# Remodelling a nanobody against an archaeal response regulator

The target was a signal transduction response regulator from a Candidatus Lokiarchaeota archaeon.

Target sequence: MPSIFIVEDDRSIALLYQKFLKLHGFEVIDTATNGAEAVEKFAKFEKKPDLILMDHRMPIKNGMEASKEIIEMDESCHIIFASADKTIKHKALSLGITGFLEKPFSLEKLIEFLNKLFAKTHC

Starting nanobody, numbered sequentially along the chain: QVQLQESGGGLVQPGGSLRLSCAASGSTSKIYGMGWYRQAPGKQRELVAAITIIGEDAYADSVKGRFTISRDNAKNTVYLQMNSLKPEDTAVYYCTAPGRRRSSDYWGQGTQVTVSS

In silico complex, binder last:
């Protein structure tokens, strides 16, 4: 069961993600409401999550800043970046994130990304 | 570590097409995305296109609609299909992959693309 860390400053949206992800066979191990909390919690996880759903626009530390710090800590955790600002997409991809969800996106689209990542594709 | 090998460059007339390939070998399980940069004489390297392991892509404005990046995960290979080539596309094209945990980014040796009448 893939483990997910949700970084989202809107608690209603984070709760919606948690419920929908659980219904689709993903474990949500924790949440954070800003990039600084995300980095702090990530450093403390004994078992790192398989994936972070990282919102960009957040108080204190934005998603790009947090992602850079997490990538410096860990070589295996995937990051799916969520942003309404598609002009930053190329910068996000150059960091080595796994996917970019342009807001607004459907929860079905999020699940499609996760299934591509954690399921074997055709062969 | 990871080795990147480009192929497919060459000389082509304006309006023509080329397909670049980049094969990754070595510790490829640590590749989270791959992309293409180019560098013309006297200019800085610029991003051309990038693609993630789940197929999410991005393009520079100057190549949008003309270039298509794609990947074959089974072969650890990315492709850049370049159509409607212009003289300003003339450059050395480098395959890249981002590094992690203070690792430097990975770069190929580069392949020359020349668009000339």
């Amino acid at each position: 069961m893939p483990s997910i860390f949700i970084v989202e400053d809107d608690r209603s949206i984070a709760l919606l993600y948690q419920k929908f992800l659980k219904l689709h066979g993903f474990e949500v191990i924790d949440t954070a409401t800003n990039g600084a909390e995300a980095v702090e919690k990530f450093a403390k996880f004994e078992k790192k999550p398989d994936l972070i759903l990282m919102d960009h626009r957040m108080p204190i530390k934005n998603g790009m800043e947090a992602s850079k710090e997490i990538i410096e800590m860990d070589e295996s955790c995937h990051i799916i970046f969520a942003s309404a600002d598609k002009t930053i997409k190329h910068k996000a991809l150059s960091l080595g994130i796994t996917g970019f969800l342009e807001k607004p996106f459907s929860l079905e689209k999020l699940i499609e990304f996760l299934n591509k990542l954690f399921a074997k594709t055709h062969c | 570590q990871v080795q990147l090998q480009e192929s497919g460059g060459g000389l082509v007339q304006p309006g023509g097409s080329l397909r670049l390939s980049c094969a990754a070998s070595g510790s490829t399980s640590k590749i989270y995305g791959m992309g293409w940069y180019r560098q013309a004489p006297g200019k800085q390297r610029e991003l051309v296109a990038a693609i993630t392991i789940i197929g999410e892509d991005a393009y520079a404005d100057s190549v949008k609609g003309r270039f298509t990046i794609s990947r074959d995960n089974a072969k650890n290979t990315v492709y850049l299909q370049m159509n409607s080539l212009k003289p300003e596309d003339t450059a050395v094209y480098y395959c890249t992959a981002p590094g992690r945990r203070r690792s430097s980014d990975y770069w190929g040796q580069g392949t020359q693309v020349t668009v000339s009448s």

All structures and changes in binding described here were computed predictions, and none was measured in the laboratory.

## CDR2 and the neighbouring loops

In round 1, the binder replacements A50->D and R101->E greatly decreased predicted affinity relative to the starting design, which served as the reference, meaning the best design so far. A50 had rested against target L93, and R101 beside target M73, D74 and E75. The variant could not be placed reliably, perhaps because one new carboxylate faced a hydrophobic residue and the other an acidic loop.

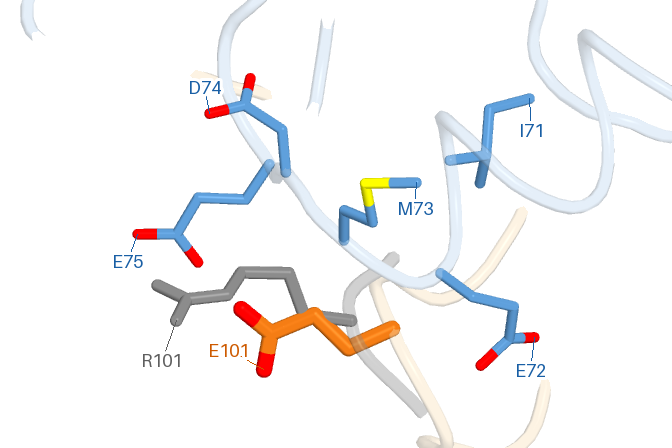
R101->E overlaid on the reference pose near target I71, D74 and E75, with the old side chain gray, the new one orange and target residues blue. Dashes in these pictures mark polar contacts in a single prediction; the text follows the consensus of the predictions, so the two can differ.

In round 2, the I54->R and E56->V variant was predicted to bind far less strongly than the reference. I54 had nestled among target T98, G99, F113, K116 and L117, while E56 had formed a salt bridge with target K89. No dependable complex emerged, plausibly because charge entered a largely hydrophobic patch just as an ion pair was removed.

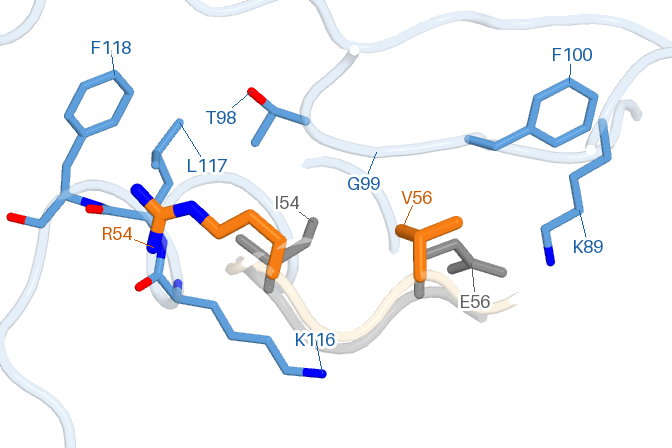
I54->R and E56->V overlaid on the reference pose near target K89, T98, K116 and L117.

After Y32->V, T52->N and P98->E in round 3, the modelled binder held the target much more loosely than the reference did. Y32 had hydrogen-bonded to the target backbone at E75 and S76, T52 had done so at T98, and P98 had lain against target L95 and G96. The new arrangement was uncertain, and no single replacement could be blamed.

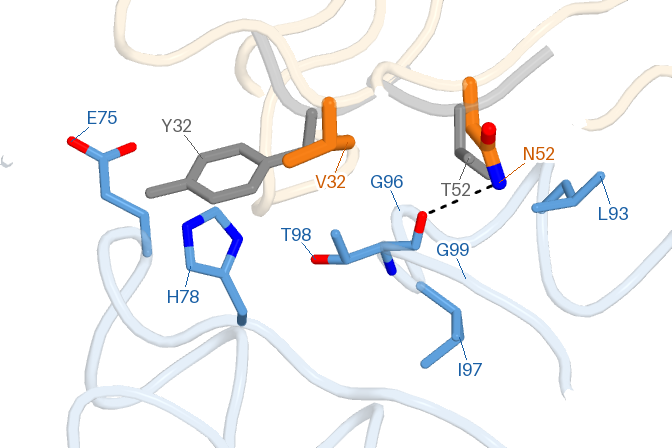
Y32->V and T52->N with target E75, H78, L93 and T98.

Round 4 combined T52->H with R101->D, sharply lowering predicted affinity. The variant had no trustworthy placement, but histidine may have been too large for the space threonine occupied between target L93 and T98. Aspartate may also have been repelled by target D74 and E75.

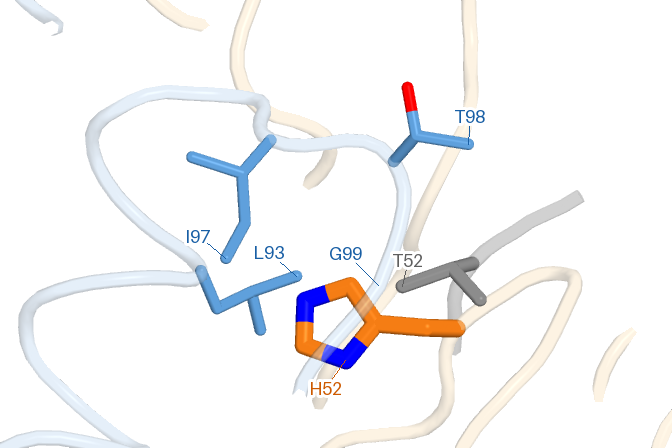
T52->H beside target L93, I97, T98 and G99.

The variant of round 5, carrying K30->R, A50->K and T52->W, was expected to bind far less strongly than the reference. Arginine preserved the charge with which K30 had paired with target E75, whereas the other replacements put bulky side chains where small ones had met target L93. Crowding was a reasonable inference, although no reliable structure supported it.

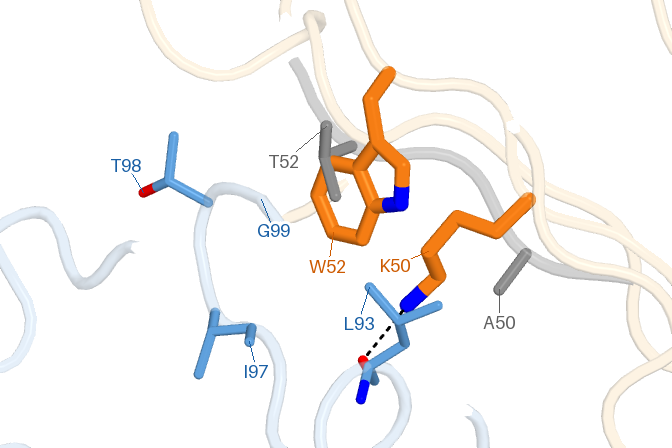
T52->W and A50->K near target L93, I97 and T98.

With T52->D and A58->I in round 6, the binder was predicted to hold on more loosely than the reference, which was still the starting design. Aspartate could not donate threonine's hydrogen bond to the backbone of target T98, and isoleucine added bulk where A58 had met target K89 and H90. Either might have mattered, as the binding geometry was unresolved.

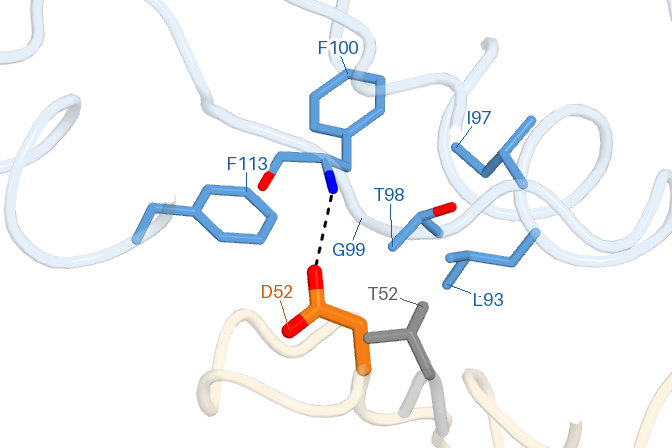
T52->D with target L93, T98, F100 and F113.

## The target's K89 helix, F100 strand and nearby loops

In round 7, E56->D and Y59->N increased predicted affinity, and the variant became the reference. D56 kept the salt bridge with target K89, met target G99 and F113, and hydrogen-bonded to the backbone of target F100, while I54 lost contact with target G99. N59 only grazed target H90, where tyrosine had made no lasting contact. The shorter acid thus seemed the likelier contributor, though it was not tested alone.

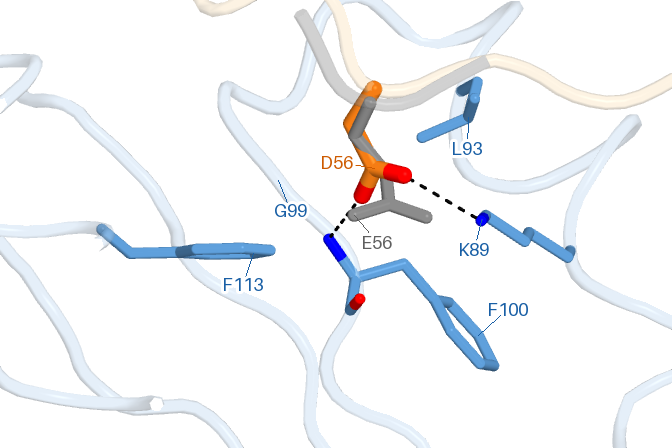
E56->D among target K89, G99, F100 and F113.

In round 8, the Y32->Q and R100->Y variant was computed to bind less strongly than the new reference. Q32 traded tyrosine's bonds to the target's E75 and S76 backbone for hydrogen bonds to target H78 and T98. R100 had bonded to the backbone of target D74, C77 and G96, but Y100 merely brushed target E75. The backbone bond between R101 and target I71 also disappeared, suggesting that CDR3 had loosened.

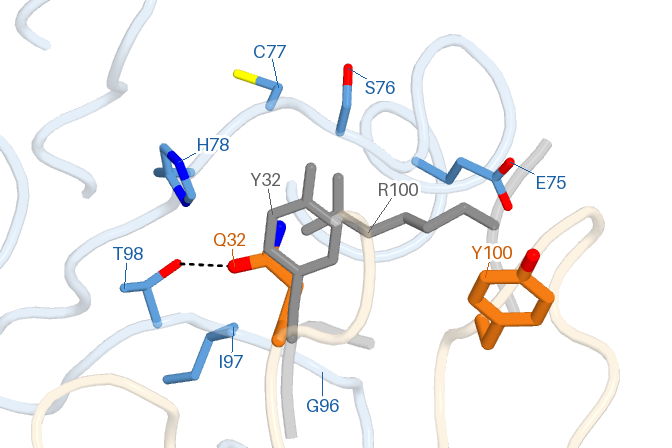
Y32->Q and R100->Y near target E75, C77, H78 and T98.

After I53->V and R100->Q in round 9, the predicted hold on the target was far looser than the reference's, with no well-defined complex. Valine shortened a side chain that had touched target T98. Glutamine lacked the charge and reach that arginine had brought to the target's acidic loop, a plausible but unisolated cause.

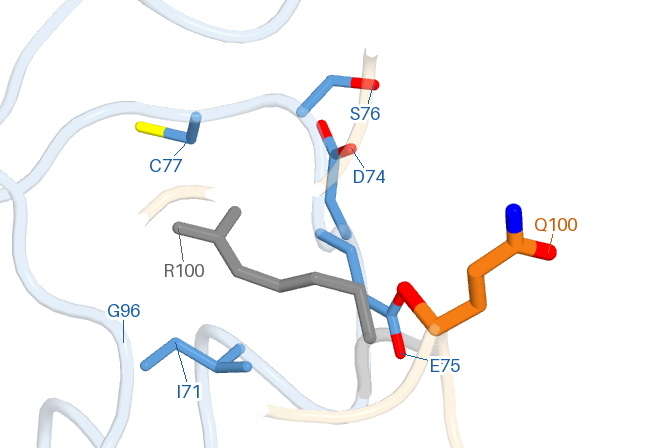
R100->Q beside target I71, D74, E75 and C77.

Round 10 introduced G33->T alone, which raised predicted affinity and was carried forward. Glycine had made no persistent contact, whereas threonine lay against target L93 and G96 and hydrogen-bonded to the backbone of target I97. Its methyl and hydroxyl groups apparently suited a spot offering both nonpolar surface and exposed backbone. Nearby, K30 exchanged its salt bridge with target E75 for contact with target S76, and Y32 released target E75 as R100 gained a bond to that residue's backbone.

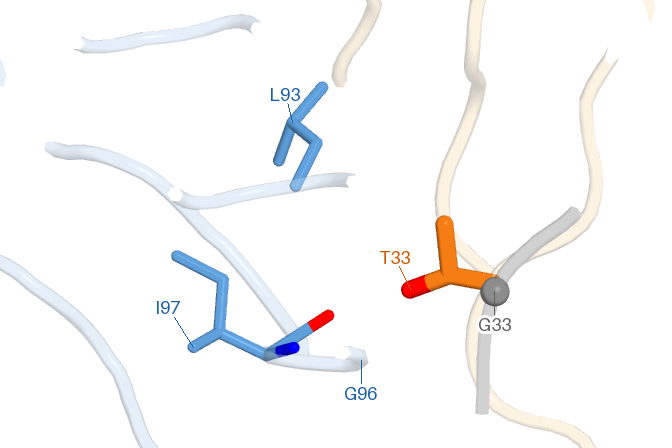
G33->T with target L93, G96 and I97.

## The target surface from H90 to T98

In round 11, the variant with N59->Y and P98->L was predicted to bind much less strongly than the reference. Y59 gained a hydrogen bond from its backbone to target H90, but L98 met target S94 in place of proline's partners, L95 and G96. T33 also lost its bond to target I97. Removing the rigid proline may have altered how CDR3 sat on the target.

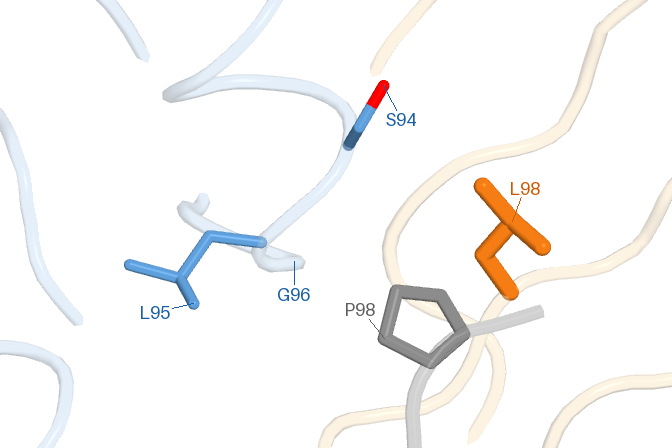
P98->L near target S94, L95 and G96.

After T52->S, A58->G and N59->Y in round 12, the modelled binder held on more tightly than the reference and replaced it. S52 kept the hydrogen bond to the backbone of target T98 but left target L93, and G58 only skimmed the helix that alanine had rested on. The Y59 backbone bonded to target H90, T33 bonded to the backbone of target L93, and framework L47 reached target K91. The credit could not be divided, but the presence of Y59 here pointed to P98->L as the likelier liability in round 11.

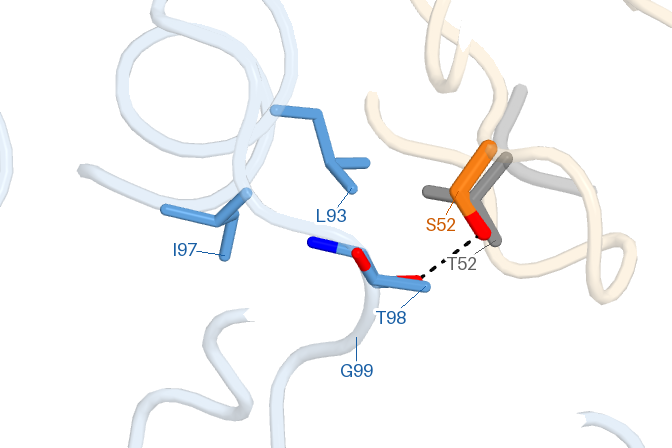
T52->S beside target L93, I97, T98 and G99.

## The target's acidic loop and its F113 and L117 patch

In round 13, G55->E and R101->K increased computed affinity, and both entered the reference. Position 55 made no sustained contact before or after. K101 preserved the backbone-to-backbone bond with target I71 and contact with target M73 and D74, but not E75, while P98 lost target G96. These contacts did not explain the gain.

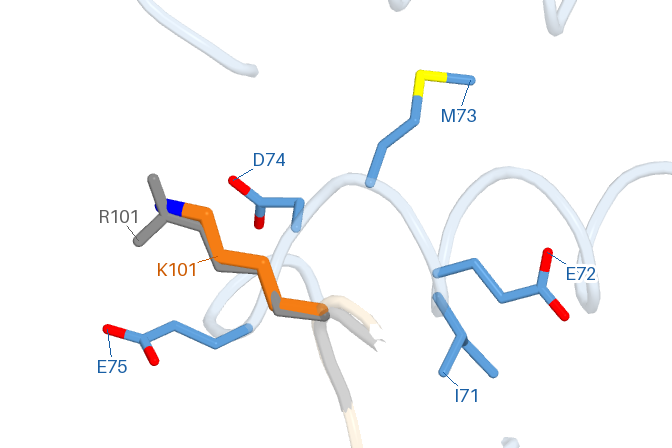
R101->K alongside target I71, M73, D74 and E75.

The S52->D variant of round 14 was predicted to bind far less strongly than the reference and could not be positioned with confidence. Serine, like threonine before it, had offered a small hydroxyl-bearing side chain to the backbone of target T98. This isolated replacement suggested that a carboxylate was poorly tolerated there, consistent with round 6.

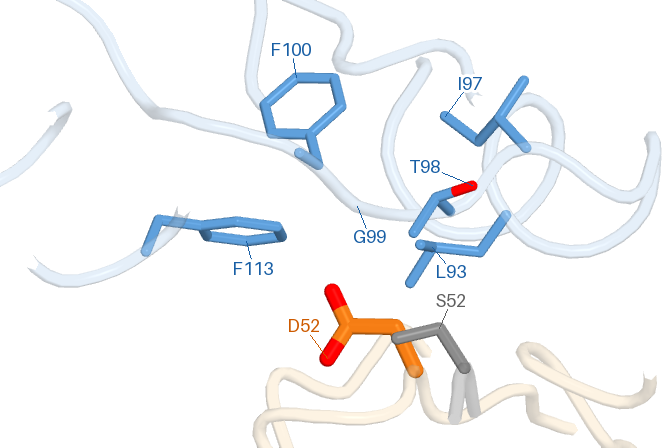
S52->D with target L93, T98, F100 and F113.

Following the binder replacements K30->A, I54->V and G99->L in round 15, the expected hold was much looser than the reference's. A30 lost lysine's hydrogen bond to target S76, from which Y32 also withdrew. V54 stayed against target F113, K116 and L117 but no longer reached target T98, and L99 lacked even glycine's faint contact with target I71. New bonds, including one from the V54 backbone to target K116, apparently did not compensate.

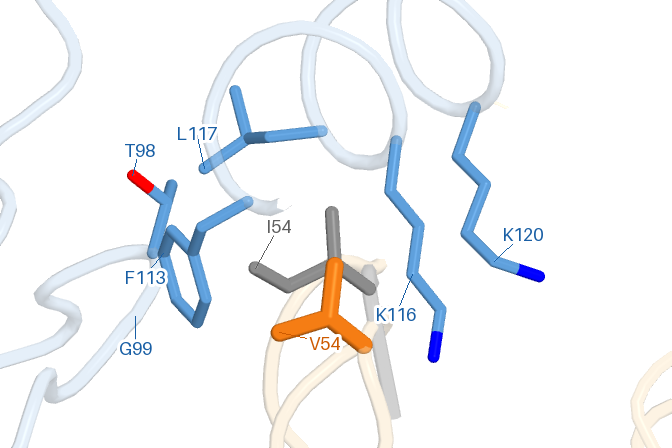
I54->V among target T98, F113, K116 and L117.

In round 16, R100->F alone greatly decreased the binder's predicted affinity. Arginine had lain against target I71 and E75 and hydrogen-bonded to the backbone of target D74, E75 and C77. Phenylalanine, whose ring could donate no such bonds, retained only contact with target E75. K101 also lost its bond to target I71, Y32 its bond to target S76, and I53 its contact with target L117, suggesting that arginine had steadied the wider interface.

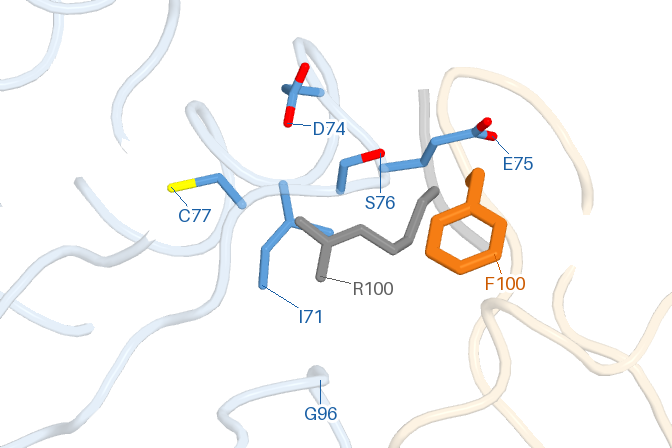
R100->F near target I71, D74, E75 and C77.

In round 17, the variant bearing I53->R, D57->H and G58->R was computed to bind far less strongly than the reference. I53 had touched target L117, the D57 backbone had bonded to target K89, and G58 had lain close to the K89 helix. No convincing placement was found. Added bulk and positive charge may have suited neither the target's leucine nor its lysine.

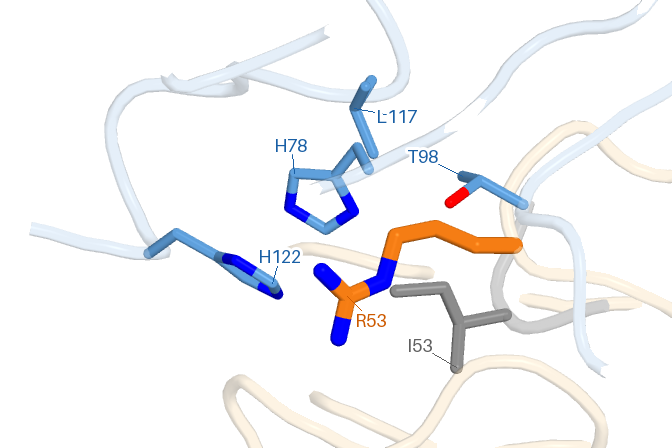
I53->R with target H78, T98, L117 and H122.

After Y32->W, E55->G and D56->G in round 18, the binder was predicted to hold on far more loosely than the reference. W32 covered target S76, C77 and H78 without tyrosine's hydrogen bond, and position 55 remained out of contact. G56 gave up the salt bridge with target K89 and the bond to target F100. Those polar losses offered a likely explanation, perhaps compounded by the flexibility of adjacent glycines.

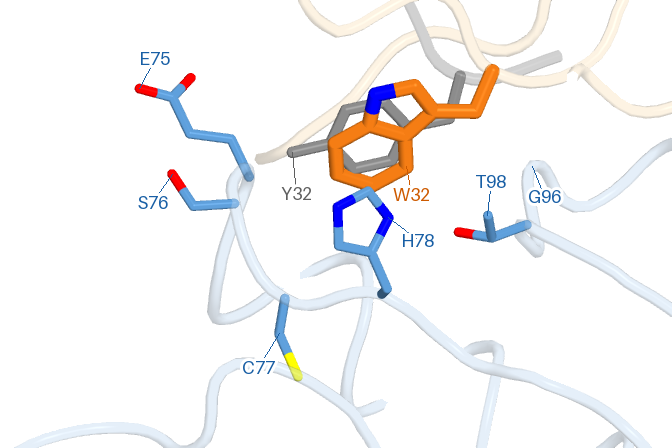
Y32->W beside target S76, C77 and H78.

In round 19, K30->Q, D56->I and P98->L together lowered predicted affinity by a large margin. Q30 and Y32 lost target S76, although Y32 gained hydrogen bonds to target H78 and T98. I56 lay against target L93, G99 and F113 without aspartate's salt bridge or hydrogen bond, while L98 kept proline's contact with target L95. Nonpolar contact seemed a poor substitute at position 56, but the effects could not be separated.

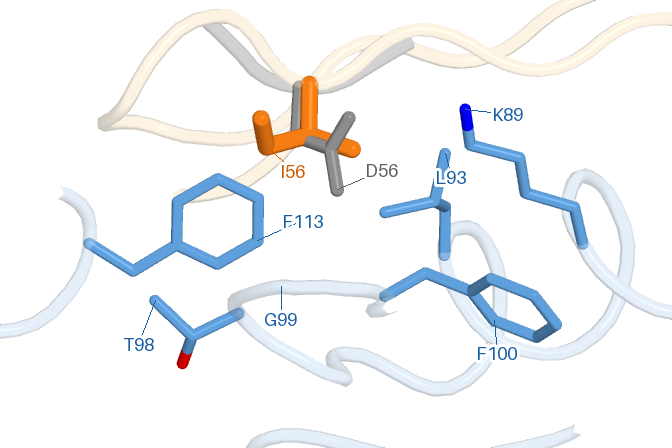
D56->I among target K89, L93, G99, F100 and F113.

## The interface as a whole

The best design was the reference established in round 13, which was predicted to bind far more strongly than the starting nanobody. It carried G33->T, T52->S, G55->E, E56->D, A58->G and R101->K, with position 59 restored to tyrosine.

Final sequence: QVQLQESGGGLVQPGGSLRLSCAASGSTSKIYTMGWYRQAPGKQRELVAAISIIEDDGYADSVKGRFTISRDNAKNTVYLQMNSLKPEDTAVYYCTAPGRKRSSDYWGQGTQVTVSS

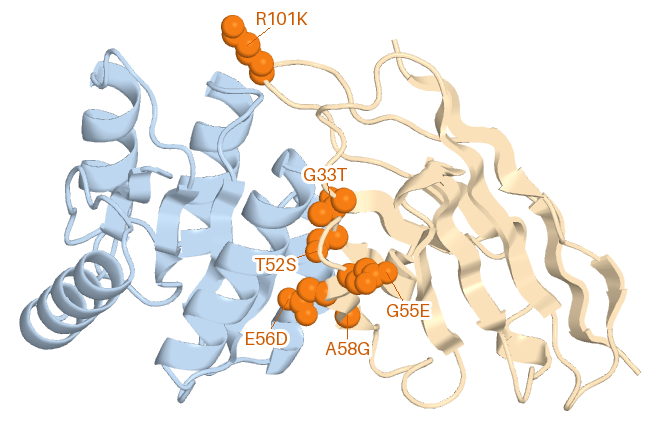
The whole final complex, with the target pale blue, the binder pale orange and side chains that differ from the start shown as orange spheres.

The predictions favored a binder that hydrogen-bonded to the target's exposed backbone. Single replacements gave the clearest support to arginine at 100 for the acidic loop, threonine at 33 beside target L93 and G96, and a small hydroxyl side chain at 52 for target T98.

Combined replacements suggested, less firmly, a short acid at 56 between target K89 and F100, and isoleucines at 53 and 54 for the hydrophobic patch around target L117. They also favored small residues at 50 and 58, proline at 98, lysine at 30 and tyrosine at 32 near target S76, and a basic residue at 101. The changes to avoid, according to the predictions, were acids facing the target's acidic loop, bulk or charge at binder positions 50, 52 and 58, charge in the hydrophobic patch, and loss of the polar bonds made by the binder's D56 and R100.